An arginine stands out in the binding site of this target, a Tat pathway signal protein from Betaproteobacteria (the sequence may be a single domain of it). It projects from a helix and brings a positive charge to a surface rich in alanine and other nonpolar residues. The binder was a 126-residue nanobody, numbered sequentially along its chain rather than by an antibody scheme. Every structure and every effect on binding described here was predicted by a model, and none was measured.

Target sequence: MDVPDHPIDSENQPQENRQRARRRFIHGVGVAVPAIMTVRSPSALAAQCFAPSAAASIALLHSRLDREHLDCLGRTPGFWKNAAKPDNPNHGYWITAGGEGVLFSTVFASGFPGKTLKNVLGLGGNQNYEALGRHLAAAYLNFKIGWVPATVLSLQDLIDMWNGRAGSYSPTAGVTWNAAQIVAYLLTTMPL

Starting nanobody: QVQLQESGGGLVAAGGSLRLSCAASGNISSLLGIGWYRQAPGKERELVASIIGGFFIEYADSVKGRFTISRDNAKNTVYLAMASLKPEDTAVYYCAARDLSSDSDGFYSADNMDYWGQGTQVTVSS

Computed backbone of the complex, before any changes:
């Protein structure tokens, strides 16, 4: 239940303007415009999320372990990319998380020299670990604002993921994750 | 650049079983995850099951305990084993994949998948 339900769609889906009626029914003054709203429920209401070591153990044992979990309310790189824009309704979260003006390399050594978190969230590929960079930037902001508890995913965990991105990150003894596996794990903390 | 091809759909009686296959080809190293979505007539596409990073599995609540997703890395194929099928499982089933380059806001939403197969019809008769 932990993967976000709003991944980007790069197939040129026929994104017709769905006329999802986003208006509420209004009965004041005698105007009623009935609309049928089809709201896609997320596959997870509140995502169970696990520390990297627990997630690695569950994956090895195919969910055999009964482990204490916390709810994660983290948001994706796409959310934070938009929130970084001053005119976005969510810009207050960007400010609260302390995202403005922070260089990625200040948090993640040698990462994308000269680029701010906002710049990294805007990178549109995967060369030079761009996908991992975007997801670590989002995870850092989720950590800073408290949407992902530090007891689940600490700042040091994120730093270790960046430092081990070339295949040496070890969430628990005997397991290593490559960059794509780290991204997959980070997404489990970003259900919203 | 990634192609997804579904197979295994068909007509089956309620209570029966089917196994769908999704073969992936092309630049599959760029994929973060791959999963199954379905669309019943007049409804939106919805998540059925997915594998992310090769080992994080999610199921829709409506199929837990009845459907099993699995992966054969040697064949680059993801399977959906469907058991105890009900008429409400009738839908076109799509294989879809998310690219590592994706930065969309949204978790598992069909609107945010990067690659789609052409779909395979599953019809469950009473």
């Amino acid at each position: 239940m932990d993967v976000p339900d709003h991944p980007i769609d790069s197939e040129n889906q026929p994104q017709e303007n769905r006329q999802r009626a986003r208006r509420r029914f209004i009965h004041g003054v005698g105007v009623a415009v009935p609309a049928i709203m089809t709201v896609r429920s997320p596959s997870a209401l509140a995502a169970q999320c696990f520390a990297p070591s627990a997630a690695a153990s569950i994956a090895l044992l195919h969910s055999r372990l009964d482990r204490e979990h916390l709810d994660c309310l983290g948001r994706t790189p796409g959310f934070w990319k938009n929130a970084a824009k001053p005119d976005n309704p969510n810009h207050g979260y960007w400010i609260t998380a302390g995202g403005e003006g922070v260089l990625f390399s200040t948090v993640f050594a040698s990462g994308f020299p000269g680029k701010t978190l906002k710049n990294v969230l805007g990178l549109g590929g995967n060369q030079n670990y761009e996908a991992l960079g975007r997801h670590l930037a989002a995870a850092y902001l989720n950590f800073k604002i408290g949407w992902v508890p530090a007891t689940v995913l600490s700042l040091q965990d994120l730093i270790d993921m960046w430092n081990g991105r070339a295949g040496s990150y070890s969430p628990t003894a005997g397991v290593t994750w490559n960059a794509a596996q780290i991204v997959a794990y980070l997404l489990t903390t970003m259900p919203l | 650049q990634v192609q997804l091809q579904e197979s295994g759909g068909g007509l089956v009686a309620a209570g029966g079983s089917l196994r769908l296959s999704c073969a992936a080809s092309g630049n599959i190293s760029s994929l973060l995850g791959i999963g199954w979505y379905r669309q019943a007539p007049g409804k939106e596409r919805e998540l059925v099951a997915s594998i992310i990073g090769g080992f994080f599995i999610e199921y829709a609540d409506s199929v837990k305990g009845r459907f099993t997703i699995s992966r054969d890395n040697a064949k680059n194929t993801v399977y959906l084993a469907m058991a105890s099928l009900k008429p409400e499982d009738t839908a076109v089933y799509y294989c879809a994949a998310r690219d590592l380059s994706s930065d969309s806001d949204g978790f598992y939403s069909a609107d945010n998948m990067d690659y789609w197969g052409q779909g395979t019809q599953v019809t469950v008769s009473s």

At the start, the nanobody's CDR3 loop reached that arginine, R134, through backbone hydrogen bonds from L100 and S101. Binder residues L32 in CDR1 and I52, F55 and F56 in CDR2 gathered around the target stretch from W177 to T188, much of it helical. In CDR3, D103 and D105 formed salt bridges with target K81 and R75, while F107 rested on target L187.

## Candidate 1: L100I

The edit L100I left predicted affinity about the same. In CDR3, the leucine had packed against target N126, A131, A180 and V183. In a shifted pose, isoleucine kept most of this packing but lost V183 and the backbone hydrogen bond to R134. The two side chains are equally large and similarly nonpolar, which may explain the tolerance. The starting design was retained.

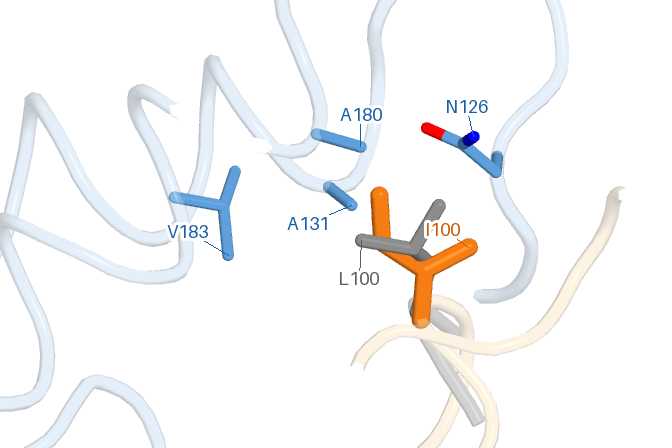
L100I beside target N126, A131, A180 and V183, with the old side chain in gray, the new one in orange and target residues in blue. These views use one predicted model apiece and draw its polar contacts as dashes; the description keeps to bonds found in a majority of the models.

## Candidate 2: F56Y

With F56Y in CDR2, the modelled interface deteriorated. The phenylalanine had lain against target A55, W177, A184, Y185 and T188, whereas the tyrosine variant could not be placed with confidence. An added hydroxyl may be awkward in such a snug, largely nonpolar spot, but without a reliable pose that remained a guess. The edit was dropped.

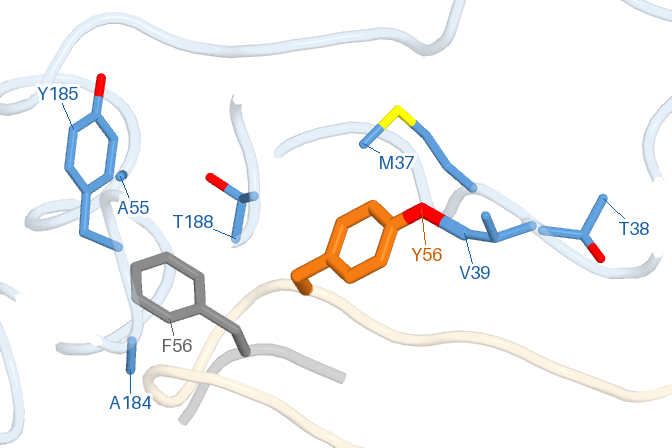
F56Y with target residues including A55, A184, Y185 and T188.

## Candidate 3: G106D

G106D made no appreciable difference by the score. The pose moved somewhat, but neither glycine nor aspartate at this CDR3 position held a lasting contact with the target. The new charge apparently had no partner, and the glycine stayed.

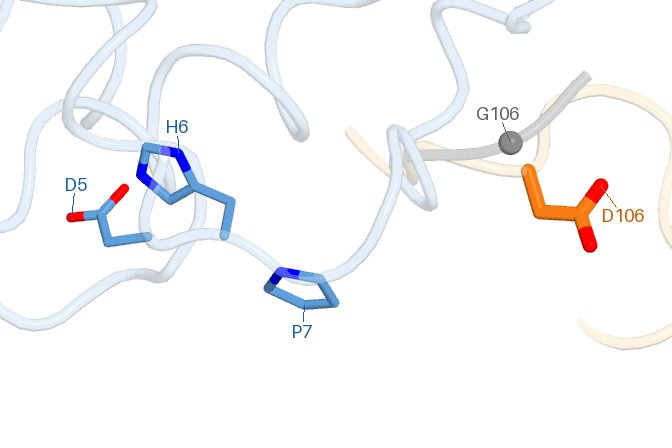
G106D with target D5, H6 and P7.

## Candidate 4: F55I

Predicted affinity was higher with F55I. The CDR2 phenylalanine had touched target A59, W177 and Q181; isoleucine gave up A59 and kept the rest as the pose adjusted. A compact, branched side chain may have let the loop settle more comfortably than a flat ring did. This became the best design so far.

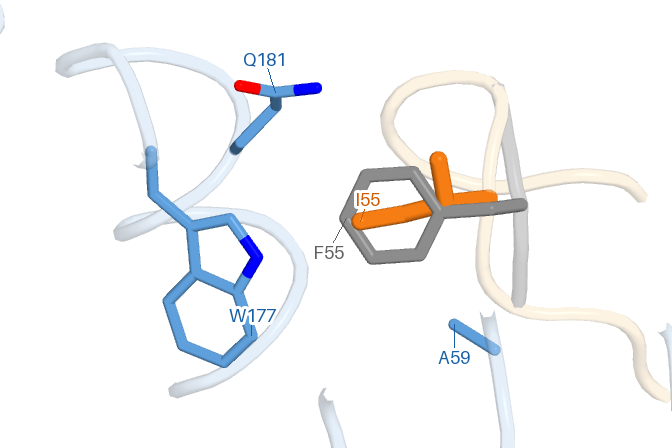
F55I with target A59, W177 and Q181.

## Candidate 5: L32I

Adding L32I improved the modelled interface. In the best design so far, this CDR1 leucine touched target V183 and A184, and isoleucine extended the contact to L187. Branching closer to the backbone plausibly suited this nonpolar helix face.

CDR3 also rearranged as the pose shifted. Binder D103 gained a backbone hydrogen bond with target G78, and D105 a salt bridge with target R75. Meanwhile, binder L100 left target A180, S102 lost its backbone bond to R134, and D105 came off G78. The benefit therefore need not have been purely local. L32I was carried forward.

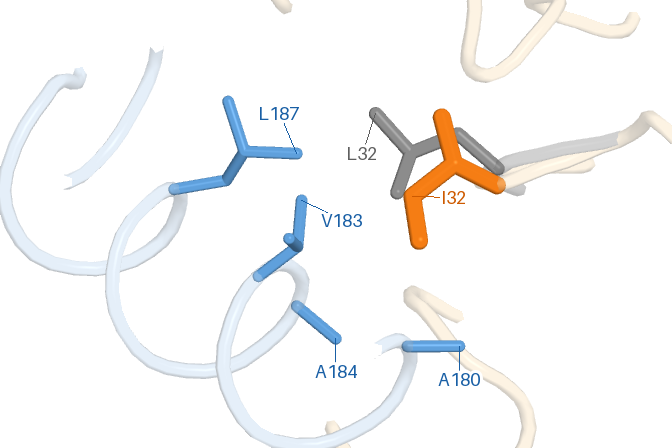
L32I with target A180, V183, A184 and L187, the old binder overlaid on the new pose.

## Candidate 6: F56R+D103W

The pair F56R+D103W was far inferior by the score, and the nanobody adopted a different pose. Arginine at 56 touched target T188 and P191, abandoning the ring's packing on A55, A59, W177, A184 and Y185. Tryptophan at 103 leaned on target K81 and R134 but lacked the aspartate's salt bridge to K81 and backbone bond to G78. Either loss could have mattered, and neither edit was kept.

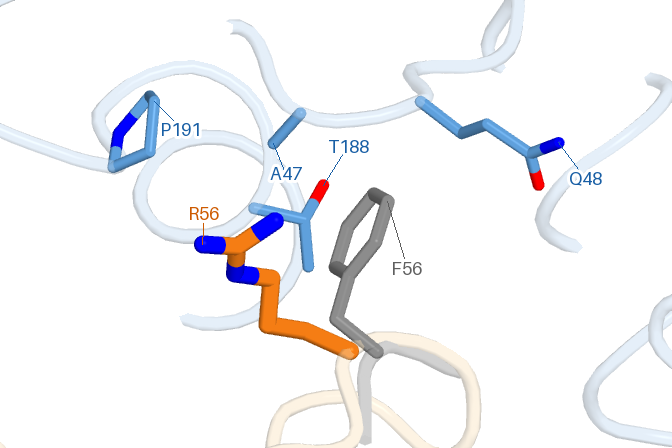
F56R with target A47, Q48, T188 and P191, the old binder overlaid on the new pose.

## Candidate 7: D103T

After D103T, predicted affinity was essentially unchanged. Threonine packed on target R134 in place of the aspartate's bonds to G78 and K81. In the shifted pose, binder D105 traded its R75 salt bridge for packing on target G78, and binder I32 slipped off target L187. These salt bridges thus seemed dispensable, perhaps because exposed charges are already well satisfied by water. The best design so far kept D103.

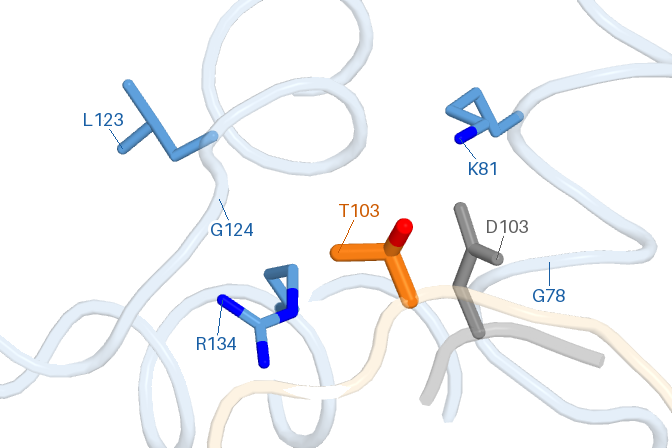
D103T with target G78, K81, L123, G124 and R134.

## Candidate 8: D103K+G106V+D111I

The modelled interface deteriorated sharply with D103K+G106V+D111I, all in CDR3. Lysine at 103 only grazed target K81, setting like charges where a salt bridge had been. Valine at 106 brushed target T76 and lost the backbone bond that glycine had by then formed with target L192. Position 111 had no stable contact before or after.

As the pose shifted, binder I32 picked up target A180, while D105 lost its hydrogen bond to target T76. Charge repulsion and a less flexible loop were both plausible causes, but the edits could not be separated. All were discarded.

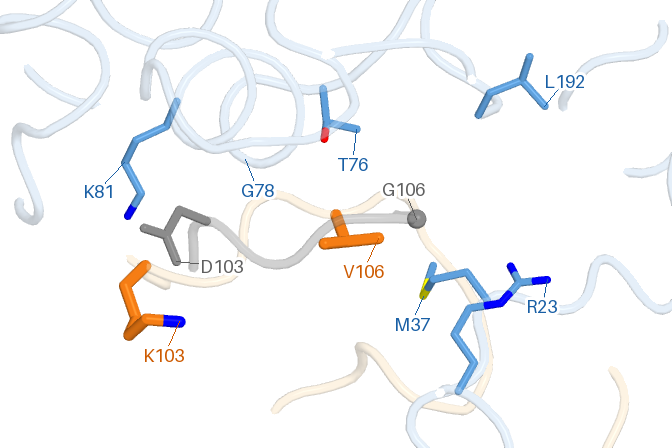
D103K and G106V with target residues including T76, G78, K81 and L192.

## Candidate 9: S101D

S101D came out about level by the score. Serine had made only a glancing contact with target R134. Aspartate, in a different pose, formed a salt bridge with it and both packed on target G125 and hydrogen-bonded to its backbone. The cost of stripping water from a carboxylate may have cancelled these gains, though the contacts alone did not account for the tie. Serine remained.

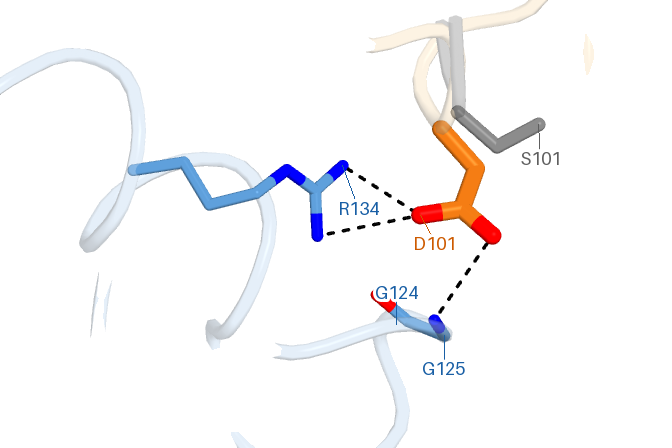
S101D with target G124, G125 and R134.

## Candidate 10: S104K

With S104K, the modelled interface held roughly steady. A faint contact with target T76 became a hydrogen bond as the pose shifted, but it came from the binder's backbone. The lysine side chain itself seemed to contribute little, and the edit was not adopted.

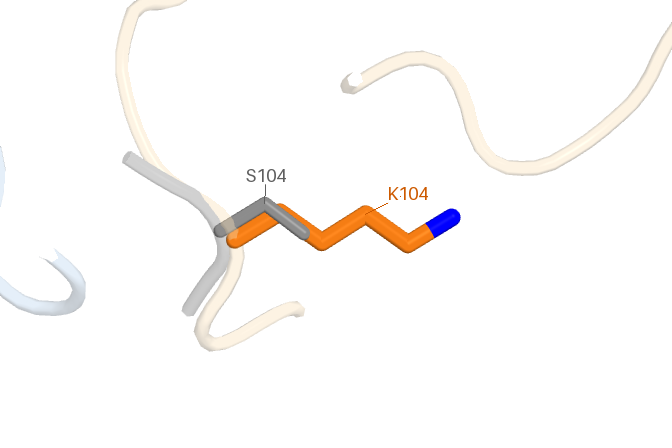
S104K, with no target residue near enough to be drawn.

## Candidate 11: L100I

L100I, now made alongside L32I+F55I, gave higher predicted affinity. Isoleucine preserved the leucine's packing on target N126, A131 and V183 and its backbone bond to R134, and it added A180 in a slightly altered pose. In candidate 1, the same edit had shed contacts. The earlier changes had probably repositioned the nanobody so that isoleucine fitted, showing why a neutral edit can merit another try. It joined the best design so far.

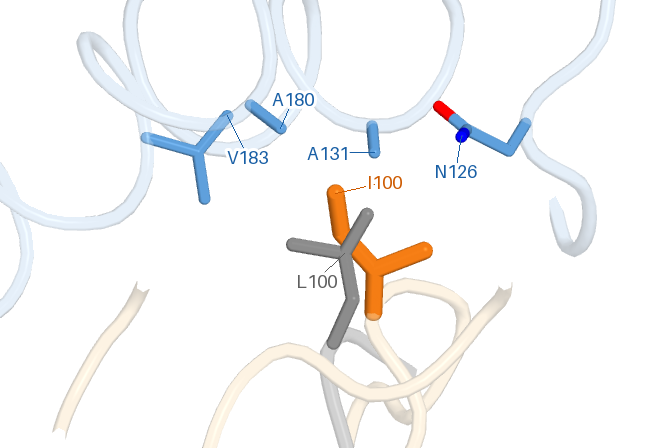
L100I with target N126, A131, A180 and V183.

## Candidate 12: I52L+E58K+S104T

The combination I52L+E58K+S104T was superior by the score. In CDR2, leucine at 52 packed on target A184 and L187 just as isoleucine had, and lysine at 58 lightly touched target A47, where glutamate had no persistent contact. In CDR3, threonine at 104 still skimmed target T76 but no longer G78. The pose shifted, and binder S101 lost a backbone bond to R134. These small changes offered no clear explanation, so no single edit could be credited. All three were carried forward.

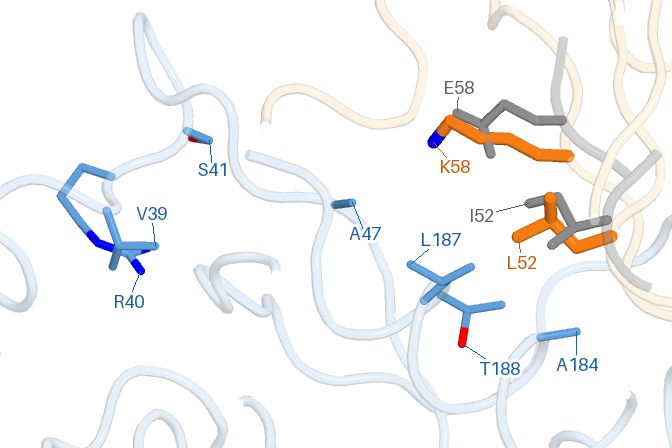
I52L and E58K with target residues including A47, A184, L187 and T188.

## Candidate 13: I100P

Predicted affinity was much lower with I100P. Proline kept the backbone bond to target R134 but lost the isoleucine's packing on N126, A131 and V183. Nearby, binder D103 exchanged its salt bridge with target K81 for one with R134 and gained contacts with target T76 and P77. Proline's short, rigid ring probably could not fill the space that leucine and isoleucine had occupied, and the new contacts did not compensate. Isoleucine stayed.

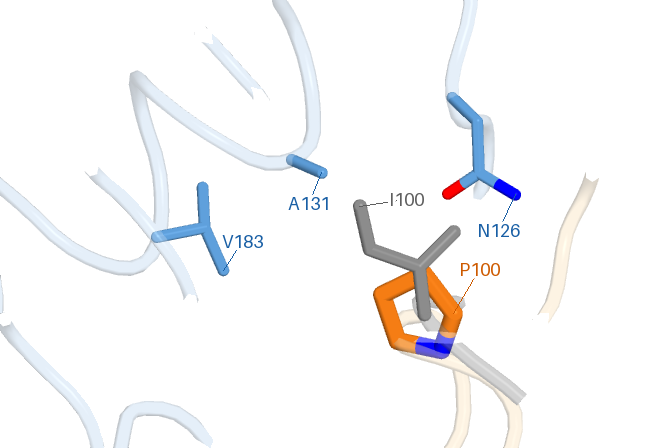
I100P with target N126, A131 and V183.

## Candidate 14: I55H

I55H proved inferior by the score. Isoleucine had packed on target W177 and Q181. With the pose shifted, histidine hydrogen-bonded to Q181 and touched A59, but lost W177. Both rings tried here, phenylalanine and histidine, reached A59 and fared worse than isoleucine, suggesting a preference for a branched aliphatic side chain. The edit was set aside.

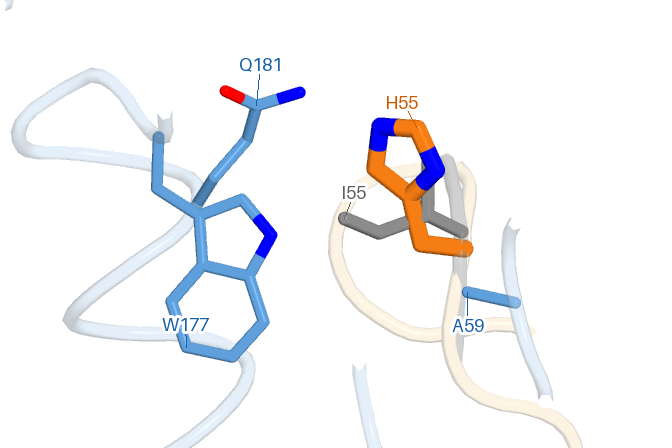
I55H with target A59, W177 and Q181.

## Candidate 15: G33A+F56R

With G33A+F56R, the modelled interface improved. Position 33 in CDR1 made no regular target contact as either residue, though alanine may have stiffened the loop. Arginine at 56 gave up most of the phenylalanine's packing, keeping target T188, reaching L192 and hydrogen-bonding to the backbone of L187 and M190. Arginine is well suited to the backbone carbonyls exposed near the end of a helix.

As the pose shifted, binder I55 moved from target W177 and Q181 onto A55 and Y185, apparently taking over part of the ring's role. Binder L52 gained target T188, and I100 lost its backbone bond to R134. F56R had not made these hydrogen bonds in candidate 6, with a different partner edit and background, and it was never tested alone. Both edits were kept.

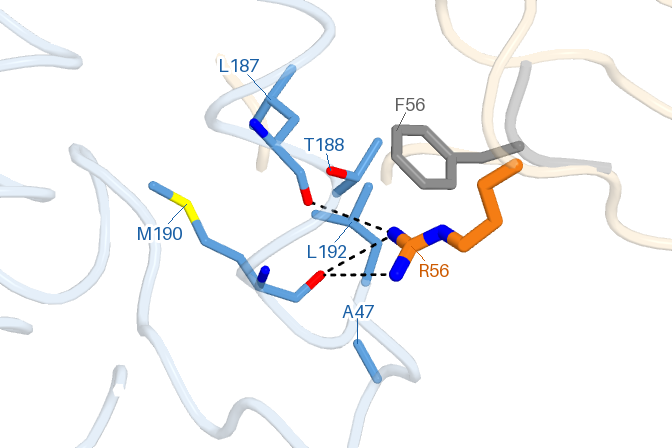
F56R with target A47, L187, T188, M190 and L192, the old binder overlaid on the new pose.

## The final design

Candidate 15 was the best overall, carrying L32I+G33A+I52L+F55I+F56R+E58K+L100I+S104T. It was far superior to the start by the score, and its interface was predicted with confidence.

Final nanobody: QVQLQESGGGLVAAGGSLRLSCAASGNISSLIAIGWYRQAPGKERELVASILGGIRIKYADSVKGRFTISRDNAKNTVYLAMASLKPEDTAVYYCAARDISSDTDGFYSADNMDYWGQGTQVTVSS

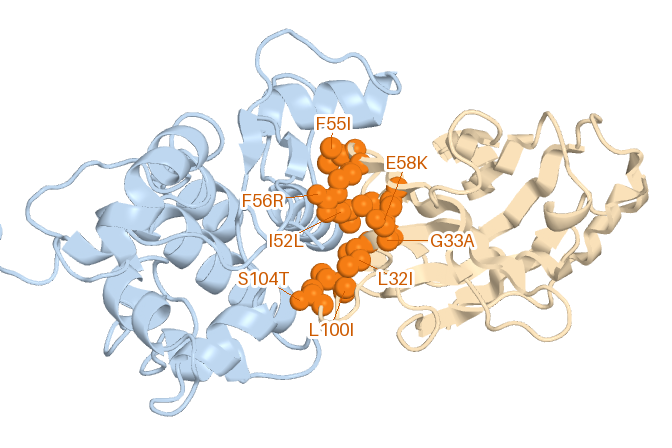
The whole final complex, with the target in pale blue, the binder in pale orange and side chains that differ from the start as orange spheres.

## What the predictions favored

Above all, the predictions favored aliphatic side chains against the target helix spanning A179 to T188. Binder I32 covered A180, V183 and A184; L52 covered A184, L187 and T188; and I55 lay against A55, Y185 and T188. Binder I100 bridged that helix to target N126 and A131. Isoleucine was individually supported at 32, at 55 and, once those were in place, at 100.

Near the helix's end, binder R56 supplied hydrogen bonds to the target backbone, although its advantage appeared only together with G33A. Binder F107, never varied, packed on target L187 and L192, and T104 on T76 and L187. Target R134 was held by the backbone of S101, and a salt bridge to it from that position brought no predicted gain.

The predictions argued against proline at 100, rings at 55 and, in the starting design, tyrosine at 56. Tryptophan or lysine at 103 and valine at 106 remained suspect, having appeared only in poorly scoring combinations. Overall, they favored a close nonpolar fit along the helix over additional charges in CDR3.